# Mutating a minibinder against a Lachnospiraceae HPt domain

The target is a histidine-containing phosphotransfer (HPt) domain protein from unclassified Lachnospiraceae.

Target sequence: MQIKDLAGHGFDLDEAMELCIGDEEIYKEVLETALEEGREKIPLLKNLMETEDYERYIIEAHGLKNAAKQIGAKNLSEIAKKSELEGKAGHIDFMKENHERLLGEYSKVVEVLQELF

Starting binder: MEDEELEELKKKLEKLKEKTDFPREKRWYKILIRIVDKLMEKAEKESPEEREKNLKKIEKLVDEFLDDVEMEREYERKKKQ

All structures and binding effects described here come from computation rather than measurement.

## R34L and K38R

The R34L/K38R mutant is predicted to be tolerated, and the starting design remains the reference. Leucine gives up the salt bridge to target E29 but still lies against it, while binder K30 takes over the pairing. Arginine at 38 preserves the bridge to target D23.

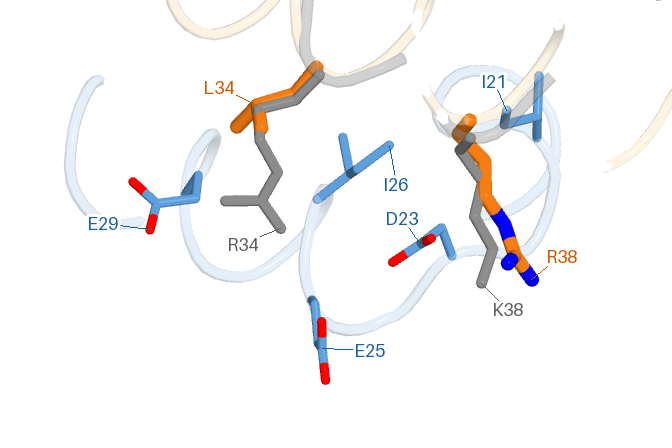
K38R and R34L near target I21, D23, I26 and E29, with old side chains gray, new ones orange and target residues blue. These views use one predicted model apiece and draw its polar contacts as dashes; a bond that most other predictions lack is treated as absent in the text.

## L39K, Y75E and E76S

Together, L39K, Y75E and E76S are predicted to be damaging. Lysine only grazes target I21, and serine loses the salt bridge to target R56. Glutamate at 75 puts negative charge beside target D53 and E55, probably a poor exchange for a ring that covered E55, R56 and I59.

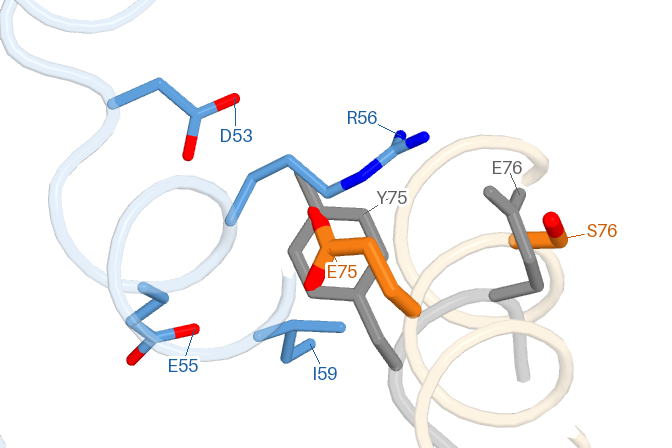
Y75E and E76S with target D53, E55, R56 and I59.

## R34K and E76D

R34K with E76D is predicted to be advantageous and becomes the reference. Lysine keeps the salt bridge to target E29 and also nestles against that residue, whereas the shorter aspartate hardly reaches target R56. With one bridge lost, the contacts do not readily explain the gain.

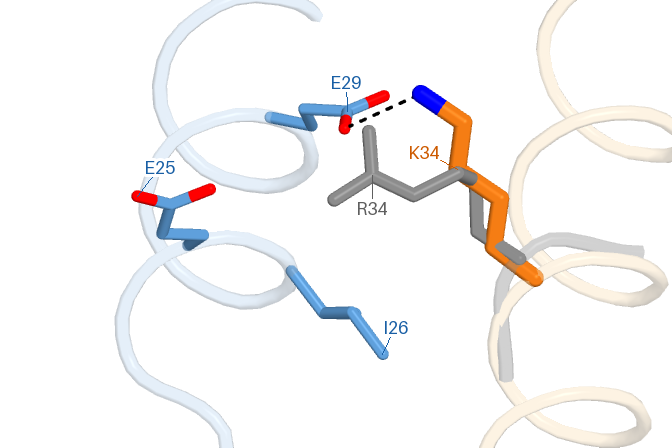
R34K beside target E25, I26 and E29.

## I31F and K42M

Combining I31F and K42M is predicted to be severely damaging. Isoleucine sits against target E29, V30 and T33; phenylalanine contacts I26 and V30 instead, and binder W28 loses its hold on V30. Methionine touches target I21 just as lysine did, so I suspect the bulky ring.

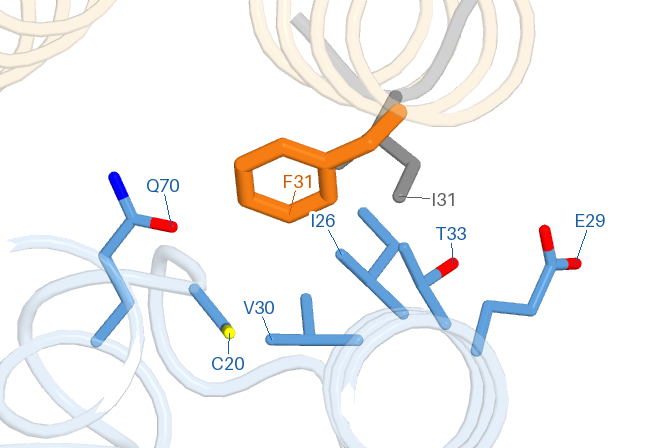
I31F among target I26, E29, V30 and T33.

## I31F and L61D

Paired with L61D, I31F is again predicted to be severely damaging. The ring makes the same shift away from target T33. Aspartate brings charge near target L19, and binder K57 loses its bridge to target E18. Neither mutant isolates I31F, but the repetition suggests a site too tight for phenylalanine.

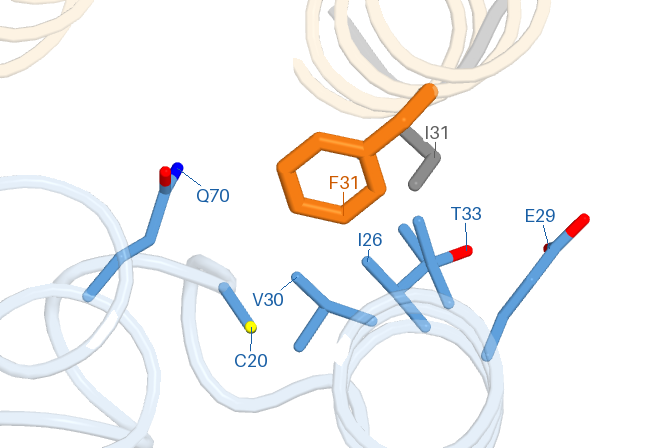
I31F with target I26, V30, T33 and Q70.

## I35M and D67I

I35M and D67I are predicted to be tolerated, leaving the reference unchanged. Flexible methionine retains target I21 and I26 and extends to C20. Position 67 only brushes target H62 with either side chain.

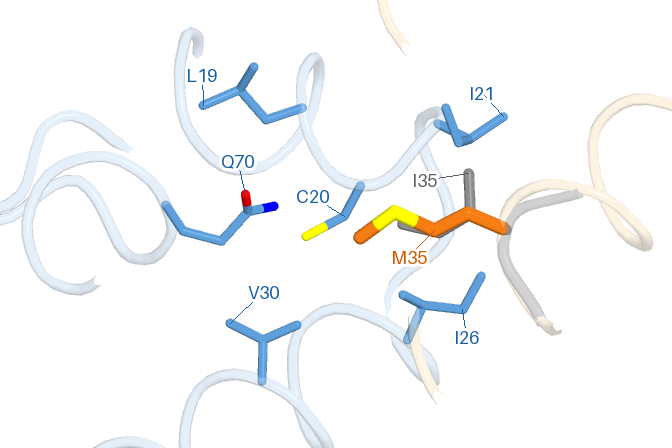
I35M beside target C20, I21 and I26.

## K34Y and E64I

The K34Y/E64I mutant is predicted to be damaging. Tyrosine rests on target I26 and E29 without a salt bridge, while isoleucine meets target N66. Since R34L also dropped that bridge in a tolerated mutant, charge alone is an incomplete explanation. Disturbed neighbours may matter: binder W28, I35 and K38 each lose a contact.

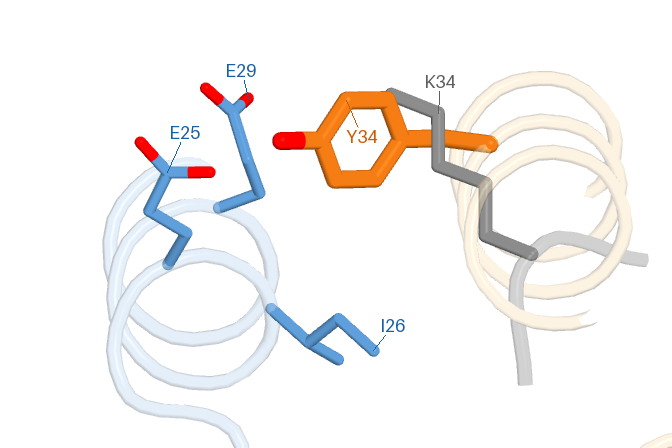
K34Y near target E25, I26 and E29.

## L61F and M71L

L61F plus M71L is predicted to be tolerated and is not carried forward. Leucine reproduces methionine's contacts with target I59 and H62. Phenylalanine reaches target Q70 as binder W28 lets go of it, perhaps an even trade.

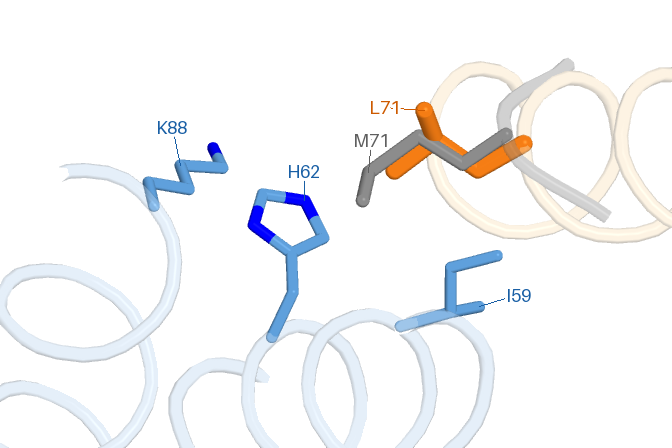
M71L with target I59, H62 and K88.

## E64Q, D68I and M71Y

For E64Q, D68I and M71Y together, the prediction is severe damage. Glutamine makes no lasting contact, isoleucine leaves target H62 for N66, and tyrosine abandons target I59 and H62 to hydrogen-bond with K88. Uncovering H62 from both positions is a plausible cause.

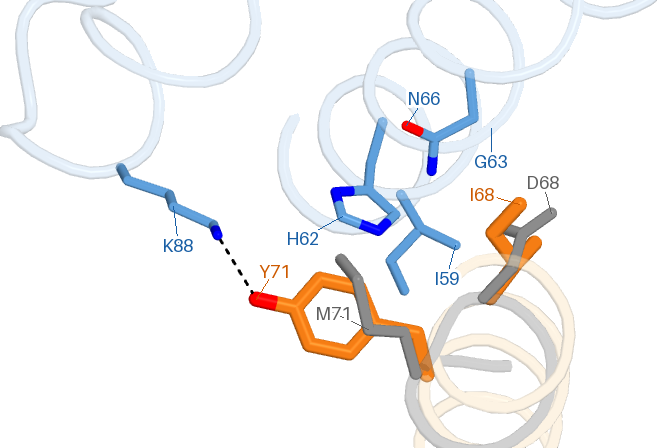
M71Y and D68I around target I59, H62, N66 and K88.

## Y75F and D76N

Y75F with D76N is predicted to be severely damaging. Phenylalanine still covers target E55, R56 and I59, but lacks the hydroxyl that bonded to D53. Asparagine removes a negative charge near target R56, and binder K78 loses its bridge to target E55. These polar losses may add up.

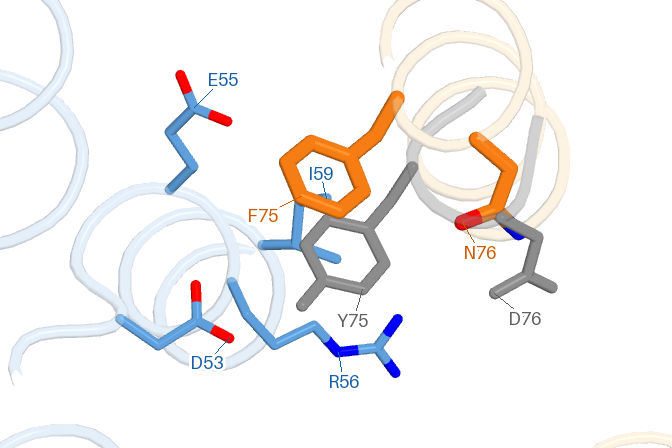
Y75F and D76N facing target D53, E55, R56 and I59.

## L39D and Y75E

Introducing L39D and Y75E is predicted to be damaging. Aspartate largely loses leucine's hydrophobic contact with target I21, and glutamate again faces target D53 and E55. Repulsion is likely, although both Y75E mutants also put a charge at 39, so the effects cannot be separated.

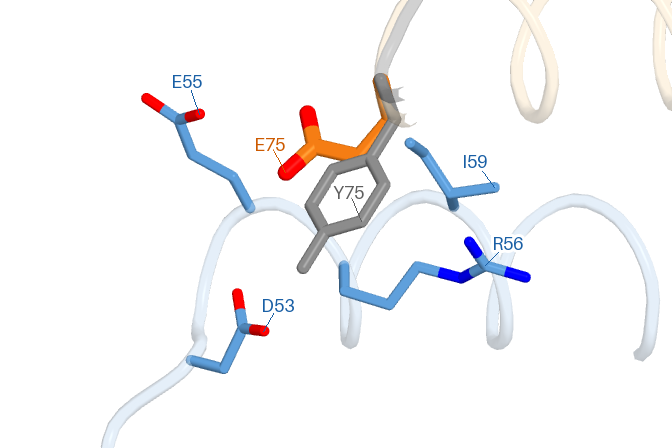
Y75E beside target D53, E55 and I59.

## Y29F and D68Y

The Y29F/D68Y mutant is predicted to be advantageous and is the new reference. Where aspartate touched only target H62, tyrosine spreads across I59, E60, H62 and G63 and hydrogen-bonds to K41 and E60. Glycine, having no side chain, probably leaves room for the ring. Binder W28 loses contacts with target E37 and Q70. Position 29 has no stable target contact, making D68Y the likelier contributor.

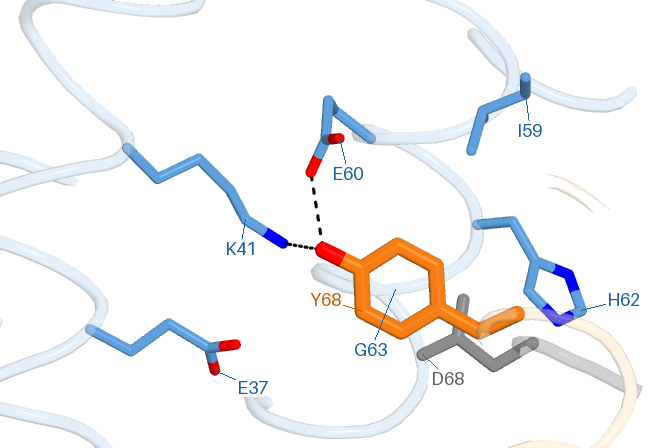
D68Y with target K41, I59, E60, H62 and G63.

## K38E and E64L

K38E combined with E64L is predicted to be severely damaging. Reversing the charge at 38 turns the salt bridge with target D23 into a likely repulsion. Leucine keeps contact with target N66, but the bridge to K65 and a backbone hydrogen bond to H62 disappear. Both mutations could contribute.

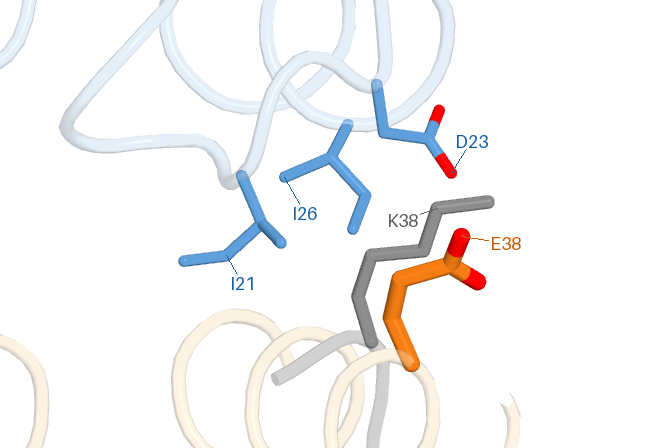
K38E near target I21, D23 and I26.

## F65Y and Y75M

F65Y and Y75M are predicted to be tolerated, so the reference stands. Either ring at 65 just skims target N66. Methionine covers target E55, R56 and I59 without bonding to D53. That hydrogen bond therefore looks dispensable here, which cautions against blaming the Y75F/D76N result on the hydroxyl alone.

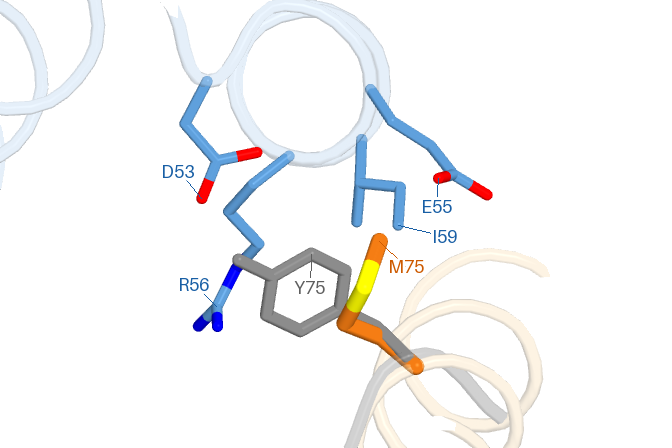
Y75M against target E55, R56 and I59.

## I35K, K57I and M71E

The triple mutant I35K/K57I/M71E is predicted to be advantageous and replaces the reference. Lysine at 35 lays its aliphatic stem along target L19, C20 and I26, and hydrogen-bonds to Q70 and the L19 backbone. Isoleucine at 57 trades a salt bridge with target E18 for packing against E18 and L19.

Glutamate at 71 keeps methionine's contacts with target I59 and H62, adding a hydrogen bond to H62 and a bridge to K88, despite nearby E84. At both 35 and 71, a long side chain preserves packing while its tip finds polar partners. That may explain the gain, though no mutation is tested alone.

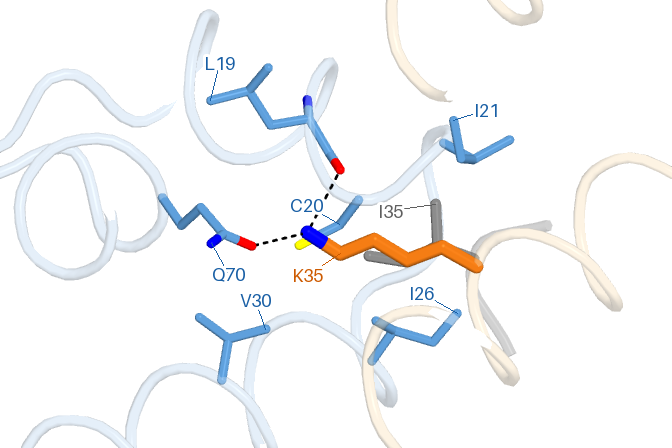
I35K among target L19, C20, I26 and Q70.

## N54Q, F65Q and Y68F

N54Q, F65Q and Y68F are together predicted to be tolerated, and the reference is retained. Glutamine at 54 still touches target I21, while position 65 loses only a marginal contact. Phenylalanine covers target I59, H62 and G63 like the reference tyrosine, whose earlier hydrogen bonds are already absent. The ring seems to matter more than its hydroxyl.

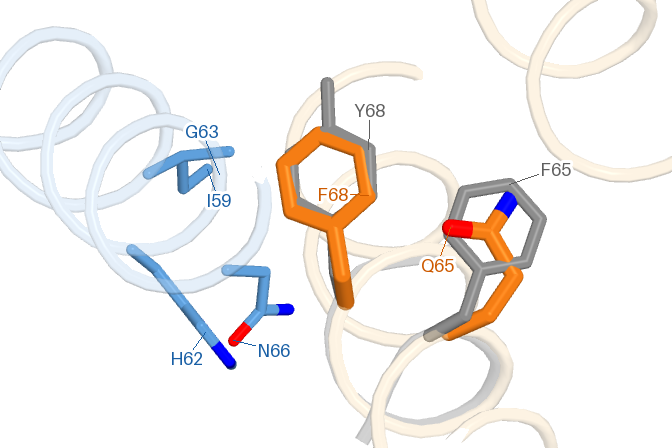
Y68F and F65Q near target I59, H62, G63 and N66.

## What the target wants from a binder

The best design carries Y29F, R34K, I35K, K57I, D68Y, M71E and E76D. It is predicted to be strongly advantageous over the start, with a confidently modelled interface.

Final binder: MEDEELEELKKKLEKLKEKTDFPREKRWFKILIKKVDKLMEKAEKESPEEREKNLKIIEKLVDEFLDYVEEEREYDRKKKQ

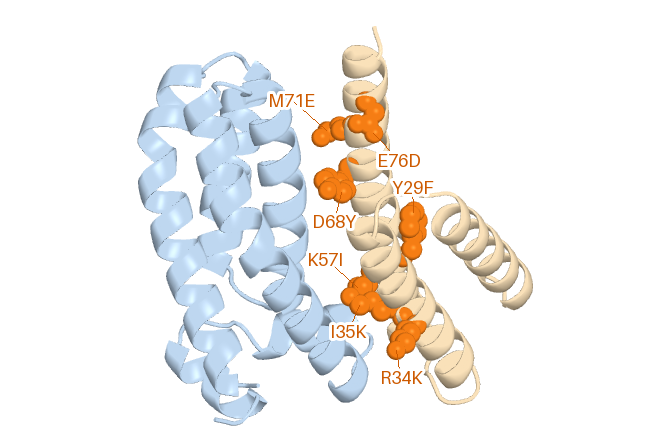
The final complex, with the target pale blue, the binder pale orange and mutated side chains as orange spheres.

On the binder's second helix, the predictions favor isoleucine at 31 against target V30 and T33, beside binder W28, which is never mutated. They favor lysine at 34 facing target E29, and a positive charge at 38 for target D23. Position 35 accepts hydrophobic chains, while the best design uses lysine to combine packing with hydrogen bonds.

On the third helix, they favor an aromatic ring at 68 over target I59, H62 and G63. Position 71 suits a side chain that stays on I59 and H62, with glutamate also reaching K88. Tyrosine or methionine at 75 covers target E55, R56 and I59, and isoleucine at 57 fits against target E18 and L19.

The predictions argue against phenylalanine at 31, acids at 38 or 75, and combinations that uncover target H62. Charge at 39 and removal of the acid at 64 or 76 also appear only in damaging mutants. Because mutations always come in groups, each of these preferences is an inference.